Substitutions in an antibody Fv modelled against 6-carboxy-5,6,7,8-tetrahydropterin synthase

The target was Weissella 6-carboxy-5,6,7,8-tetrahydropterin synthase, or possibly one domain of it: MEARYRLKFYINAYHFIRWQGHDGAVHPHTWEIVSDFSCLTDEEVPFTDYEKKIGTFLAQYDGQVLNDVPPFDQINPTVENFATEIFQRLRVHPELIGAHVMLEKLEVSEGPTRSYILMNID

Starting Fv, numbered sequentially along each chain: VH: EVKLLESGGGLVQPGGSQKLSCAASGFDFKDYRASWVRQAPGKGLEWIGEIGVLSITINYTPSLKDKFIISRDNAKNTLYLQMSKVRSEDTALYYCARRKDSSFDYWGQGTTLTVSS VL: DIVMTQAAFSNPVTLGTSASISCRSSKSVQYSNRYQYLYWYLQKPGQSPQLLIYQASNRASGVPDRFSSSGSGTDFTLRISRVEAEDVGVYYCAQGLEPPYTFGGGTKLEIK

Modelled complex:
């Protein structure tokens, strides 16, 4: 049996897609970020610490046009690229989530009907 | 052609208030973040603050946030800087700048504020 | 806040020779392993600043190839080969990683 903890986060952010030097229209989303994590030790469950750290990390995007937040000034902020960036940053930087937890799965949705899911398979 | 034109400078007494404007043309102003940057006589560039496209996120250099208010009117393609309780140290050339790809790619010519008793 | 440090003056240069201008940040301006959020601006006498270099090493449109920039993390150098009279001015480095977005104090380039 494998068990994980789940926390959900919501941010409001805008984006547009660049194509061949042409900028698409800026439009808003309420982004849902669902994180599944496991504790790496038998220590107490760090819900409050994890919630605060992830919330602080995500706050850089809230109220922004994603295209102006690193690295989306360099790559298009598609749901796929946004989810990938969040997942990779939180997986390789334990100071961002806590050294005693592991991010196992991330789901990012830009609307109620479509999401992109990344999972730890390593 | 991208253009930014600041106005509203001039002579102000210490303790007074002033509002600067920056008129944007040649691009879709509502889609860009915009900043105010100042340069005191003989000094370097100092970032004042920046406003997001929907006026939701506004960031300031911490020492300035109690004195300066940045706003925008996207219908008029105009950026504003409201200054209060100005001091002689606020004497400077004030630029507006467009932010694109995390750089300031276009700057206005600046407007001069002079604070003297 | 990320503090950007530059010397106030470069050594005066002879026309046609090379110049180097250094910039140091108090904290890395690198994002992940991929991007360097360091920018160079030139302010010619009596003019507004203009963008020269973005992302530490890329020349802005219209900037001659005699301008180049190198470095990573916290230490960056702008090089100007074959200095021309029109290159006179103050060179500012700046970081674009996180607010407050800060400038160096500027380095004045002078011709002998």
């Amino acid at each position: 049996m494998e068990a994980r903890y789940r926390l959900k986060f919501y941010i409001n952010a805008y984006h547009f897609i660049r194509w061949q030097g042409h900028d698409g229209a800026v439009h808003p989303h309420t982004w849902e970020i669902v994180s599944d994590f496991s504790c790496l030790t038998d220590e107490e469950v760090p819900f409050t610490d994890y919630e605060k750290k992830i919330g602080t990390f995500l706050a850089q995007y809230d109220g922004q046009v994603l295209n102006d937040v690193p690295p989306f000034d360099q790559i298009n902020p598609t749901v796929e690229n946004f989810a990938t960036e969040i997942f990779q940053r939180l997986r390789v930087h334990p100071e961002l989530i806590g050294a005693h937890v592991m991010l196992e799965k991330l789901e990012v949705s830009e609307g109620p009907t479509r999401s992109y899911i990344l999972m730890n398979i390593d | 052609e991208v253009k930014l034109l600041e106005s509203g400078g001039g002579l102000v007494q210490p303790g007074g208030s002033q509002k600067l404007s920056c008129a944007a043309s040649g691009f879709d102003f509502k889609d860009y973040r915009a900043s105010w940057v100042r340069q005191a006589p003989g000094k370097g560039l100092e970032w004042i603050g920046e406003i997001g496209v929907l006026s939701i996120t506004i960031n300031y250099t911490p020492s300035l946030k109690d004195k300066f208010i940045i706003s925008r009117d996207n219908a008029k393609n105009t950026l504003y800087l409201q200054m209060s309780k100005v001091r002689s140290e606020d004497t400077a050339l004030y630029y507006c700048a467009r932010r694109k790809d995390s750089s300031f790619d276009y700057w206005g010519q600046g407007t001069t504020l002079t604070v003297s008793s | 806040d990320i503090v950007m440090t530059q010397a106030a003056f470069s050594n005066p240069v002879t026309l046609g020779t090379s110049a180097s201008i250094s910039c140091r940040s108090s904290k890395s301006v690198q994002y992940s392993n991929r991007y360097q959020y360091l920018y160079w601006y030139l302010q010619k006498p009596g003019q507004s600043p203009q963008l020269l270099i973005y992302q530490a090493s890329n020349r802005a449109s219209g900037v001659p190839d005699r301008f180049s920039s190198s470095g990573s993390g916290t230490d960056f150098t702008l090089r100007i080969s074959r200095v021309e009279a029109e290159d006179v001015g103050v060179y500012y480095c700046a970081q674009g990683l996180e607010p407050p977005y800060t400038f160096g104090g500027g380095t004045k380039l002078e011709i002998k």

All structures and substitution effects were inferred from computed predictions, not measured.

Once heavy-chain Asp101 to Ser and light-chain Arg34 to Gly and Tyr35 to Leu were introduced, predicted affinity was far lower. In the parent, CDR-L1 Arg34 formed a salt bridge with target Glu85, Tyr35 lay against target Pro71 and Gln74, and Asp101 grazed target Asp73. The mutant could not be placed reliably. Losing the salt bridge may have contributed, but no substitution was isolated.

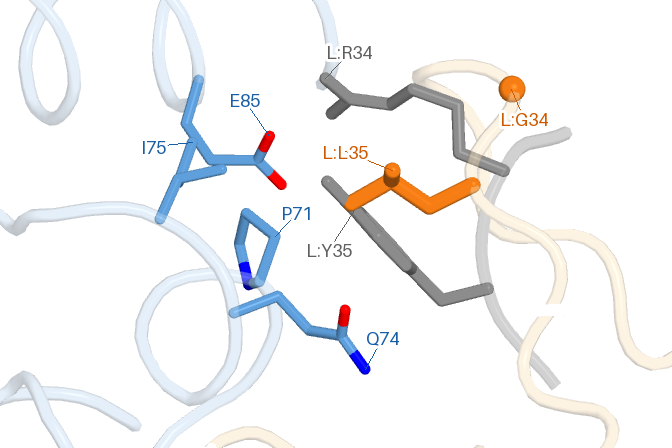
Light-chain Tyr35 to Leu and Arg34 to Gly (old side chains gray, new orange), with target Pro71, Gln74 and Glu85 (blue). In every panel, a dashed line is a polar contact in that particular model; the discussion ignores those that don't recur across predictions.

For heavy-chain Ile56 to Leu, predicted binding was stronger. Both CDR-H2 side chains rested on Tyr14 in a target strand, while heavy-chain Arg33 gained a hydrogen bond to the target Asp68 backbone. Leucine's different branching may have fitted the ring better. This mutant became the parent.

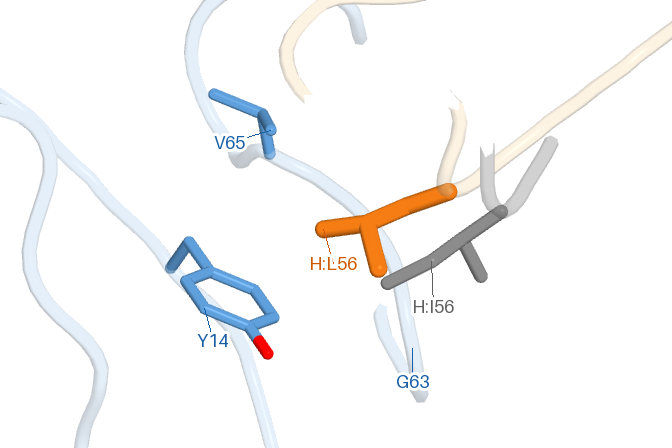
Heavy-chain Ile56 to Leu near target Tyr14, with the old binder overlaid on the new pose.

Heavy-chain Asp31 to Asn and Asp101 to Trp were together expected to strengthen the complex. In CDR-H1, Asp31 had sat near the similarly charged target Asp23. Neutral Asn31 hydrogen-bonded to that residue, contacted target Phe16 and bonded through its backbone to target Arg18. In CDR-H3, Trp101 kept a backbone hydrogen bond to target Gln74 and spread across target Arg18 and Asp73 through Asn76. Heavy-chain Tyr32 and Val53 also gained contacts, although Arg33 lost its new bond. Reduced repulsion and greater burial were both plausible causes, and both substitutions were kept.

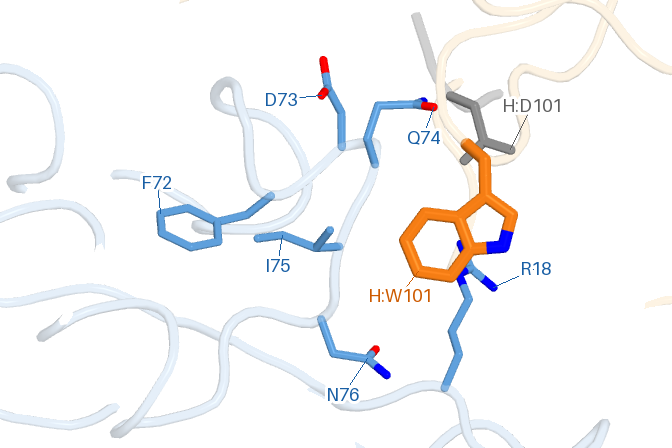
Heavy-chain Asp101 to Trp with target Arg18, Asp73, Gln74, Ile75 and Asn76.

With heavy-chain Ser55 to Gly and light-chain Tyr35 to Leu, modelled binding improved. Position 55 had no consistent target contact in either form, and Leu35 covered target Pro71 and Gln74 as tyrosine had. Light-chain Tyr31 exchanged a hydrogen bond to target Arg89 for packing, and light-chain Gln55 lost its bond to target Gln74. These contacts did not explain the gain. Both substitutions were carried forward.

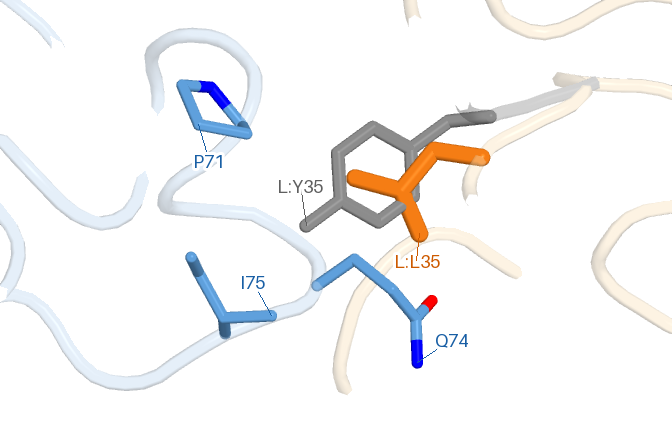
Light-chain Tyr35 to Leu beside target Pro71 and Gln74.

Light-chain Tyr31 to Ser appeared to leave predicted affinity far lower. The CDR-L1 tyrosine had lain against target Pro70, Pro71, Glu85 and Arg89 and hydrogen-bonded to Glu85. Serine gave no dependable complex, probably because it lacked both the ring's surface and its reach. The parent was retained.

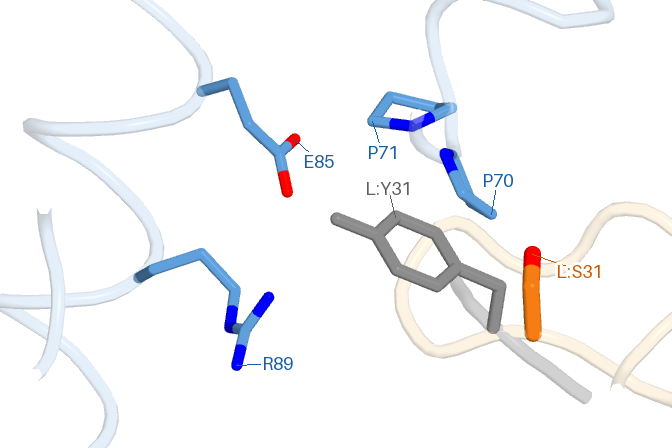
Light-chain Tyr31 to Ser with target Pro70, Pro71, Glu85 and Arg89.

Once heavy-chain Leu54 to Trp and Trp101 to Val were in place, computed affinity fell sharply. Leu54 had nestled among target Tyr14, Val26 and Val65, and the mutant's position was uncertain. Crowding of that hydrophobic patch or loss of the broad Trp101 surface could have been responsible. Neither substitution was kept.

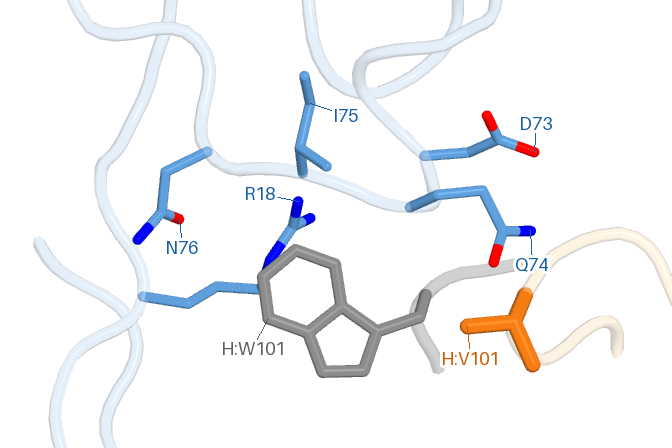
Heavy-chain Trp101 to Val with target Arg18, Gln74 and Ile75.

For heavy-chain Asp28 to Thr, Leu56 to Ala and Trp101 to Asp, predicted binding was weaker. Thr28 only brushed target Asp23. Ala56 left target Tyr14 and just reached target Gly63, while Asp101 retained only the backbone bond to target Gln74. Heavy-chain Val53 lost target Phe16, and heavy-chain Ser102 lost its backbone bond to target Asp73. Reduced packing was the likely cause, and the parent stood.

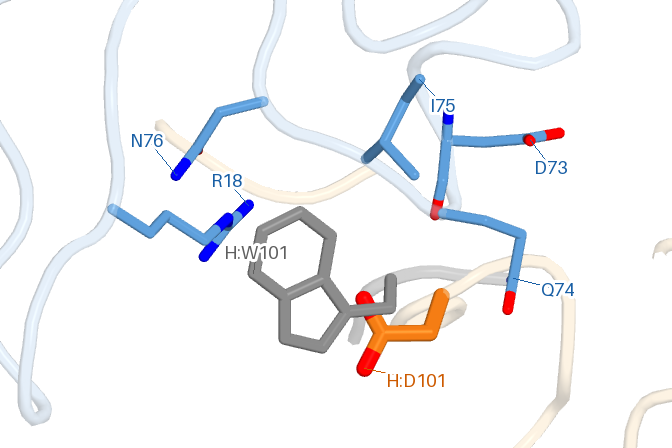
Heavy-chain Trp101 to Asp with target Arg18, Asp73, Gln74 and Ile75.

Light-chain Tyr31 to Ile was expected to weaken the complex. Isoleucine kept only a faint contact with target Pro70, losing the remaining packing and the hydrogen bond to target Glu85. Hydrophobicity alone apparently could not replace a long, hydroxyl-bearing aromatic side chain, and tyrosine was retained.

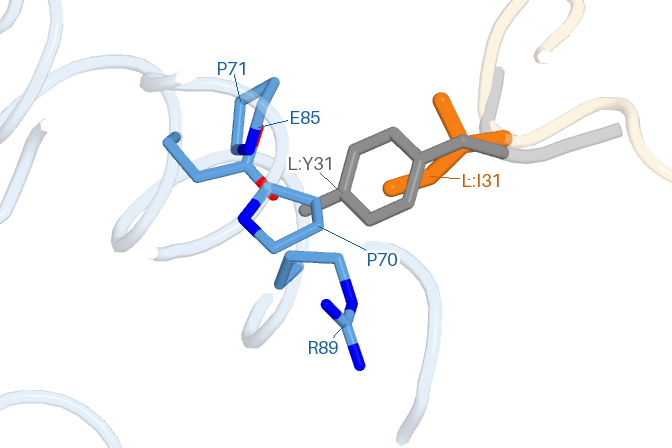
Light-chain Tyr31 to Ile with target Pro70, Pro71, Glu85 and Arg89.

With light-chain Leu35 to Ile and Tyr37 to Gly, modelled binding deteriorated severely. Leu35 had covered target Pro71 and Gln74, while Tyr37 rested on target Pro70 and Asp73 and hydrogen-bonded to the latter. No reliable arrangement emerged. Removing the ring seemed the likelier cause, though the substitutions were not separated, and both were dropped.

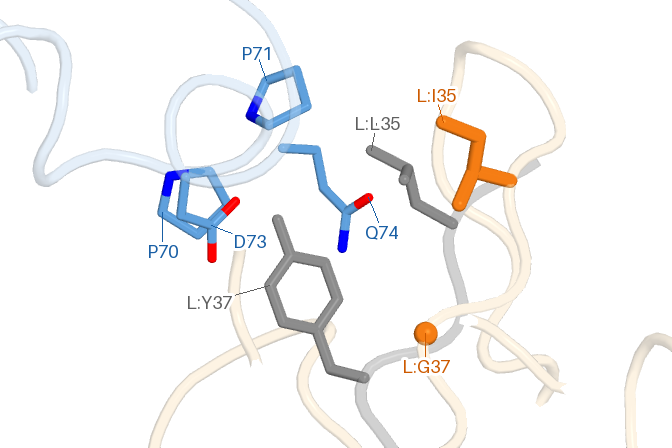
Light-chain Tyr37 to Gly and Leu35 to Ile with target Pro70, Pro71, Asp73 and Gln74.

Light-chain Tyr37 to Lys seemed to leave predicted affinity much lower. Although lysine could in principle pair with target Asp73, the mutant had no well-defined placement. This suggested that a flexible cation could not replace a ring on target Pro70 with a hydroxyl held toward Asp73. The parent was unchanged.

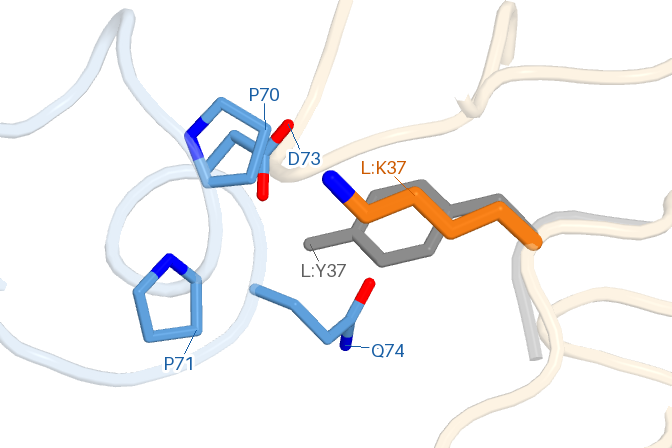
Light-chain Tyr37 to Lys near target Pro70 and Asp73, overlaid on the earlier design's pose.

Once heavy-chain Arg33 to Lys was made, predicted affinity was lower. The CDR-H1 residue still contacted target Asp68 but lost the parent's salt bridge to target Asp73. Arginine's longer reach and broader charged group probably let it engage both aspartates, and it was retained.

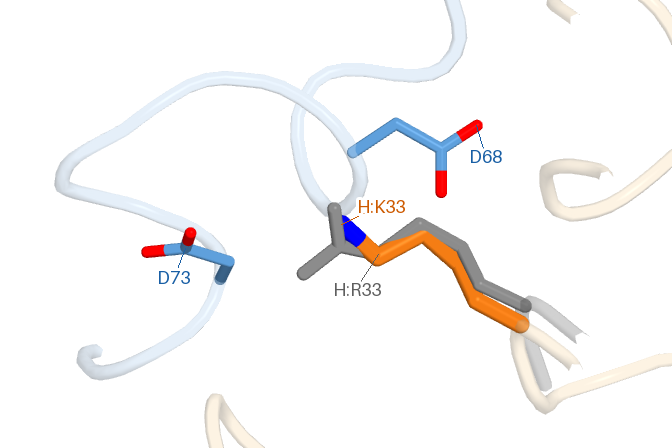
Heavy-chain Arg33 to Lys with target Asp68 and Asp73.

For heavy-chain Tyr32 to His, Val53 to Ile and Thr57 to Arg, computed binding was stronger. His32 touched target Arg18 more lightly than tyrosine had. Ile53 preserved valine's packing on target Phe16, Val65 and Asp68 and its backbone bond to Asp68. Arg57 traded a hydrogen bond to target Gln64 for glancing contacts with target Gln64, Asp68 and Val69. Fuller packing or positive charge near Asp68 may have helped, but the contacts showed no clear cause. This mutant became the parent.

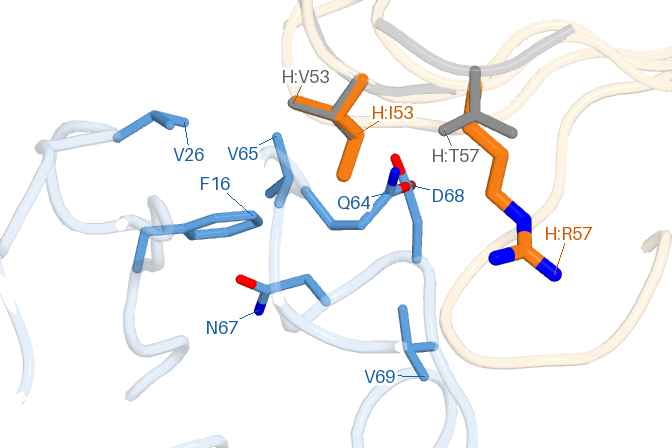
Heavy-chain Val53 to Ile and Thr57 to Arg with target Phe16, Gln64, Val65 and Asp68.

Heavy-chain Ser102 to His and light-chain Leu35 to Tyr were expected to weaken the complex greatly. His102 kept the backbone bond to target Asp73 and contact with Asp73 and Gln74, but lost serine's hydrogen bonds to Gln74. Tyr35 met the same target residues as leucine. Gains by heavy-chain Trp101 and light-chain Tyr31 and Tyr37 did not compensate. The lost bonds may have mattered, though neither substitution was isolated, and neither was kept.

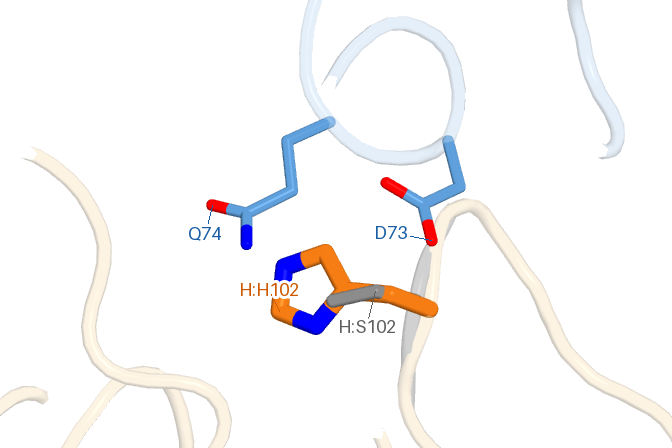
Heavy-chain Ser102 to His with target Asp73 and Gln74.

With heavy-chain Ala34 to Met, Ile53 to Arg and Gly55 to Ser, predicted binding deteriorated sharply. Positions 34 and 55 still lacked stable target contacts. Arg53 formed a salt bridge with target Asp68 but left target Val65 and approached the positive target Arg18. Heavy-chain Asn31 lost target Phe16 and Asp23, despite gains at heavy-chain Leu56 and Arg57. A charge in this partly hydrophobic site may have disturbed its neighbors, and the parent was retained.

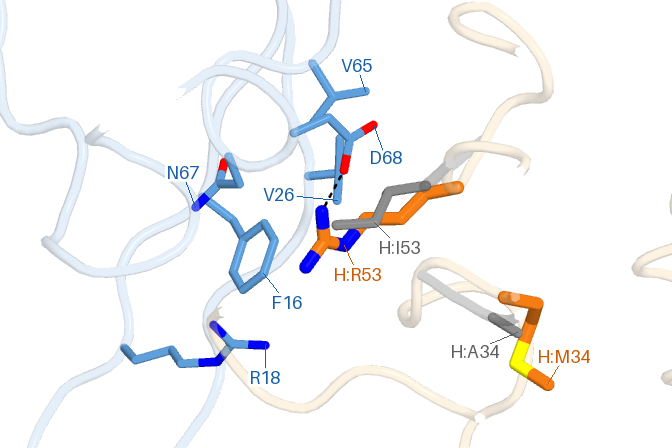
Heavy-chain Ile53 to Arg and Ala34 to Met with target Phe16, Arg18, Val65 and Asp68.

Heavy-chain Asp28 to Thr and light-chain Gly96 to Leu appeared to leave predicted affinity about where it was. Thr28 removed a like charge near target Asp23, CDR-L3 Leu96 lost glycine's marginal contact with target Asp73, and heavy-chain Arg33 gained packing on Asp73. Both positions seemed peripheral, and the substitutions were not adopted.

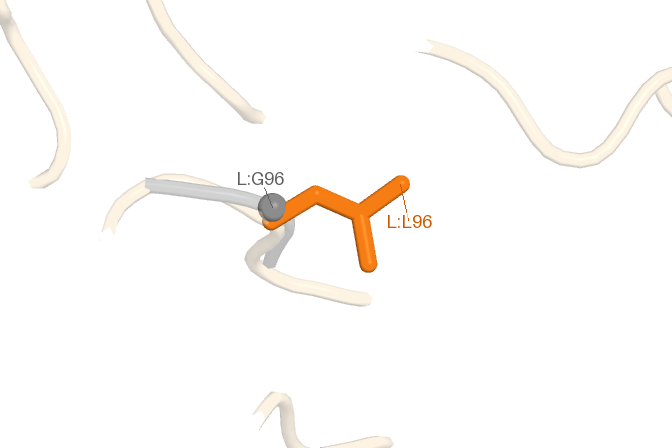
Light-chain Gly96 to Leu, with no target residue near enough to draw.

Once heavy-chain Leu54 to Asn and Ser102 to Glu and light-chain Tyr31 to Trp were combined, predicted affinity was far lower. No trustworthy complex was obtained. Asn54 may have suited the hydrophobic patch poorly, Glu102 could have repelled target Asp73, and Trp31 lacked the hydroxyl that had met target Glu85. Their effects could not be separated, and none was kept.

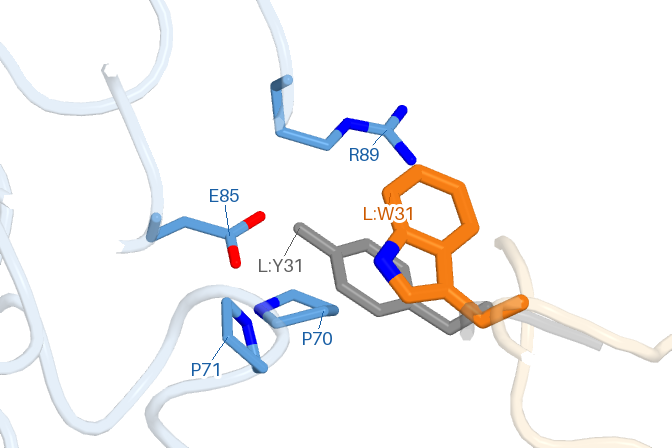
Light-chain Tyr31 to Trp near target Pro70, Pro71, Glu85 and Arg89, overlaid on the earlier design's pose.

The best design carried heavy-chain Asn31, His32, Ile53, Gly55, Leu56, Arg57 and Trp101 and light-chain Leu35. It had a confidently modelled interface and far better predicted binding than the start: VH: EVKLLESGGGLVQPGGSQKLSCAASGFDFKNHRASWVRQAPGKGLEWIGEIGILGLRINYTPSLKDKFIISRDNAKNTLYLQMSKVRSEDTALYYCARRKWSSFDYWGQGTTLTVSS VL: DIVMTQAAFSNPVTLGTSASISCRSSKSVQYSNRLQYLYWYLQKPGQSPQLLIYQASNRASGVPDRFSSSGSGTDFTLRISRVEAEDVGVYYCAQGLEPPYTFGGGTKLEIK

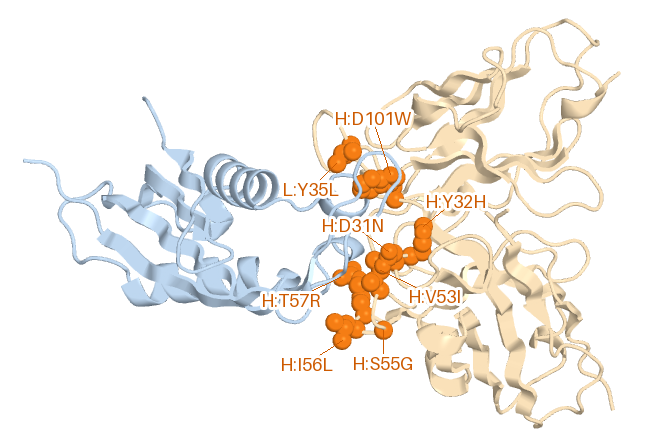
The final complex, with target pale blue, binder pale orange and side chains differing from the start as orange spheres.

Overall, the predictions favored tyrosines at light-chain 31 and 37, covering the target's Pro70–Pro71 region and hydrogen-bonding to its Glu85 and Asp73, and arginine at heavy-chain 33, spanning target Asp68 and Asp73. Leucine was preferred at heavy-chain 56, against target Tyr14. Evidence from combined substitutions also favored aliphatic residues at heavy-chain 53 and 54 and light-chain 35, neutral Asn at heavy-chain 31, broad Trp at heavy-chain 101 and small, hydrogen-bonding Ser at heavy-chain 102. The predictions argued against replacing either tyrosine, exchanging heavy-chain Arg33 for lysine and, less certainly, shrinking the packing residues or putting polar or charged groups against the target's Tyr14, Phe16 and Val65 patch.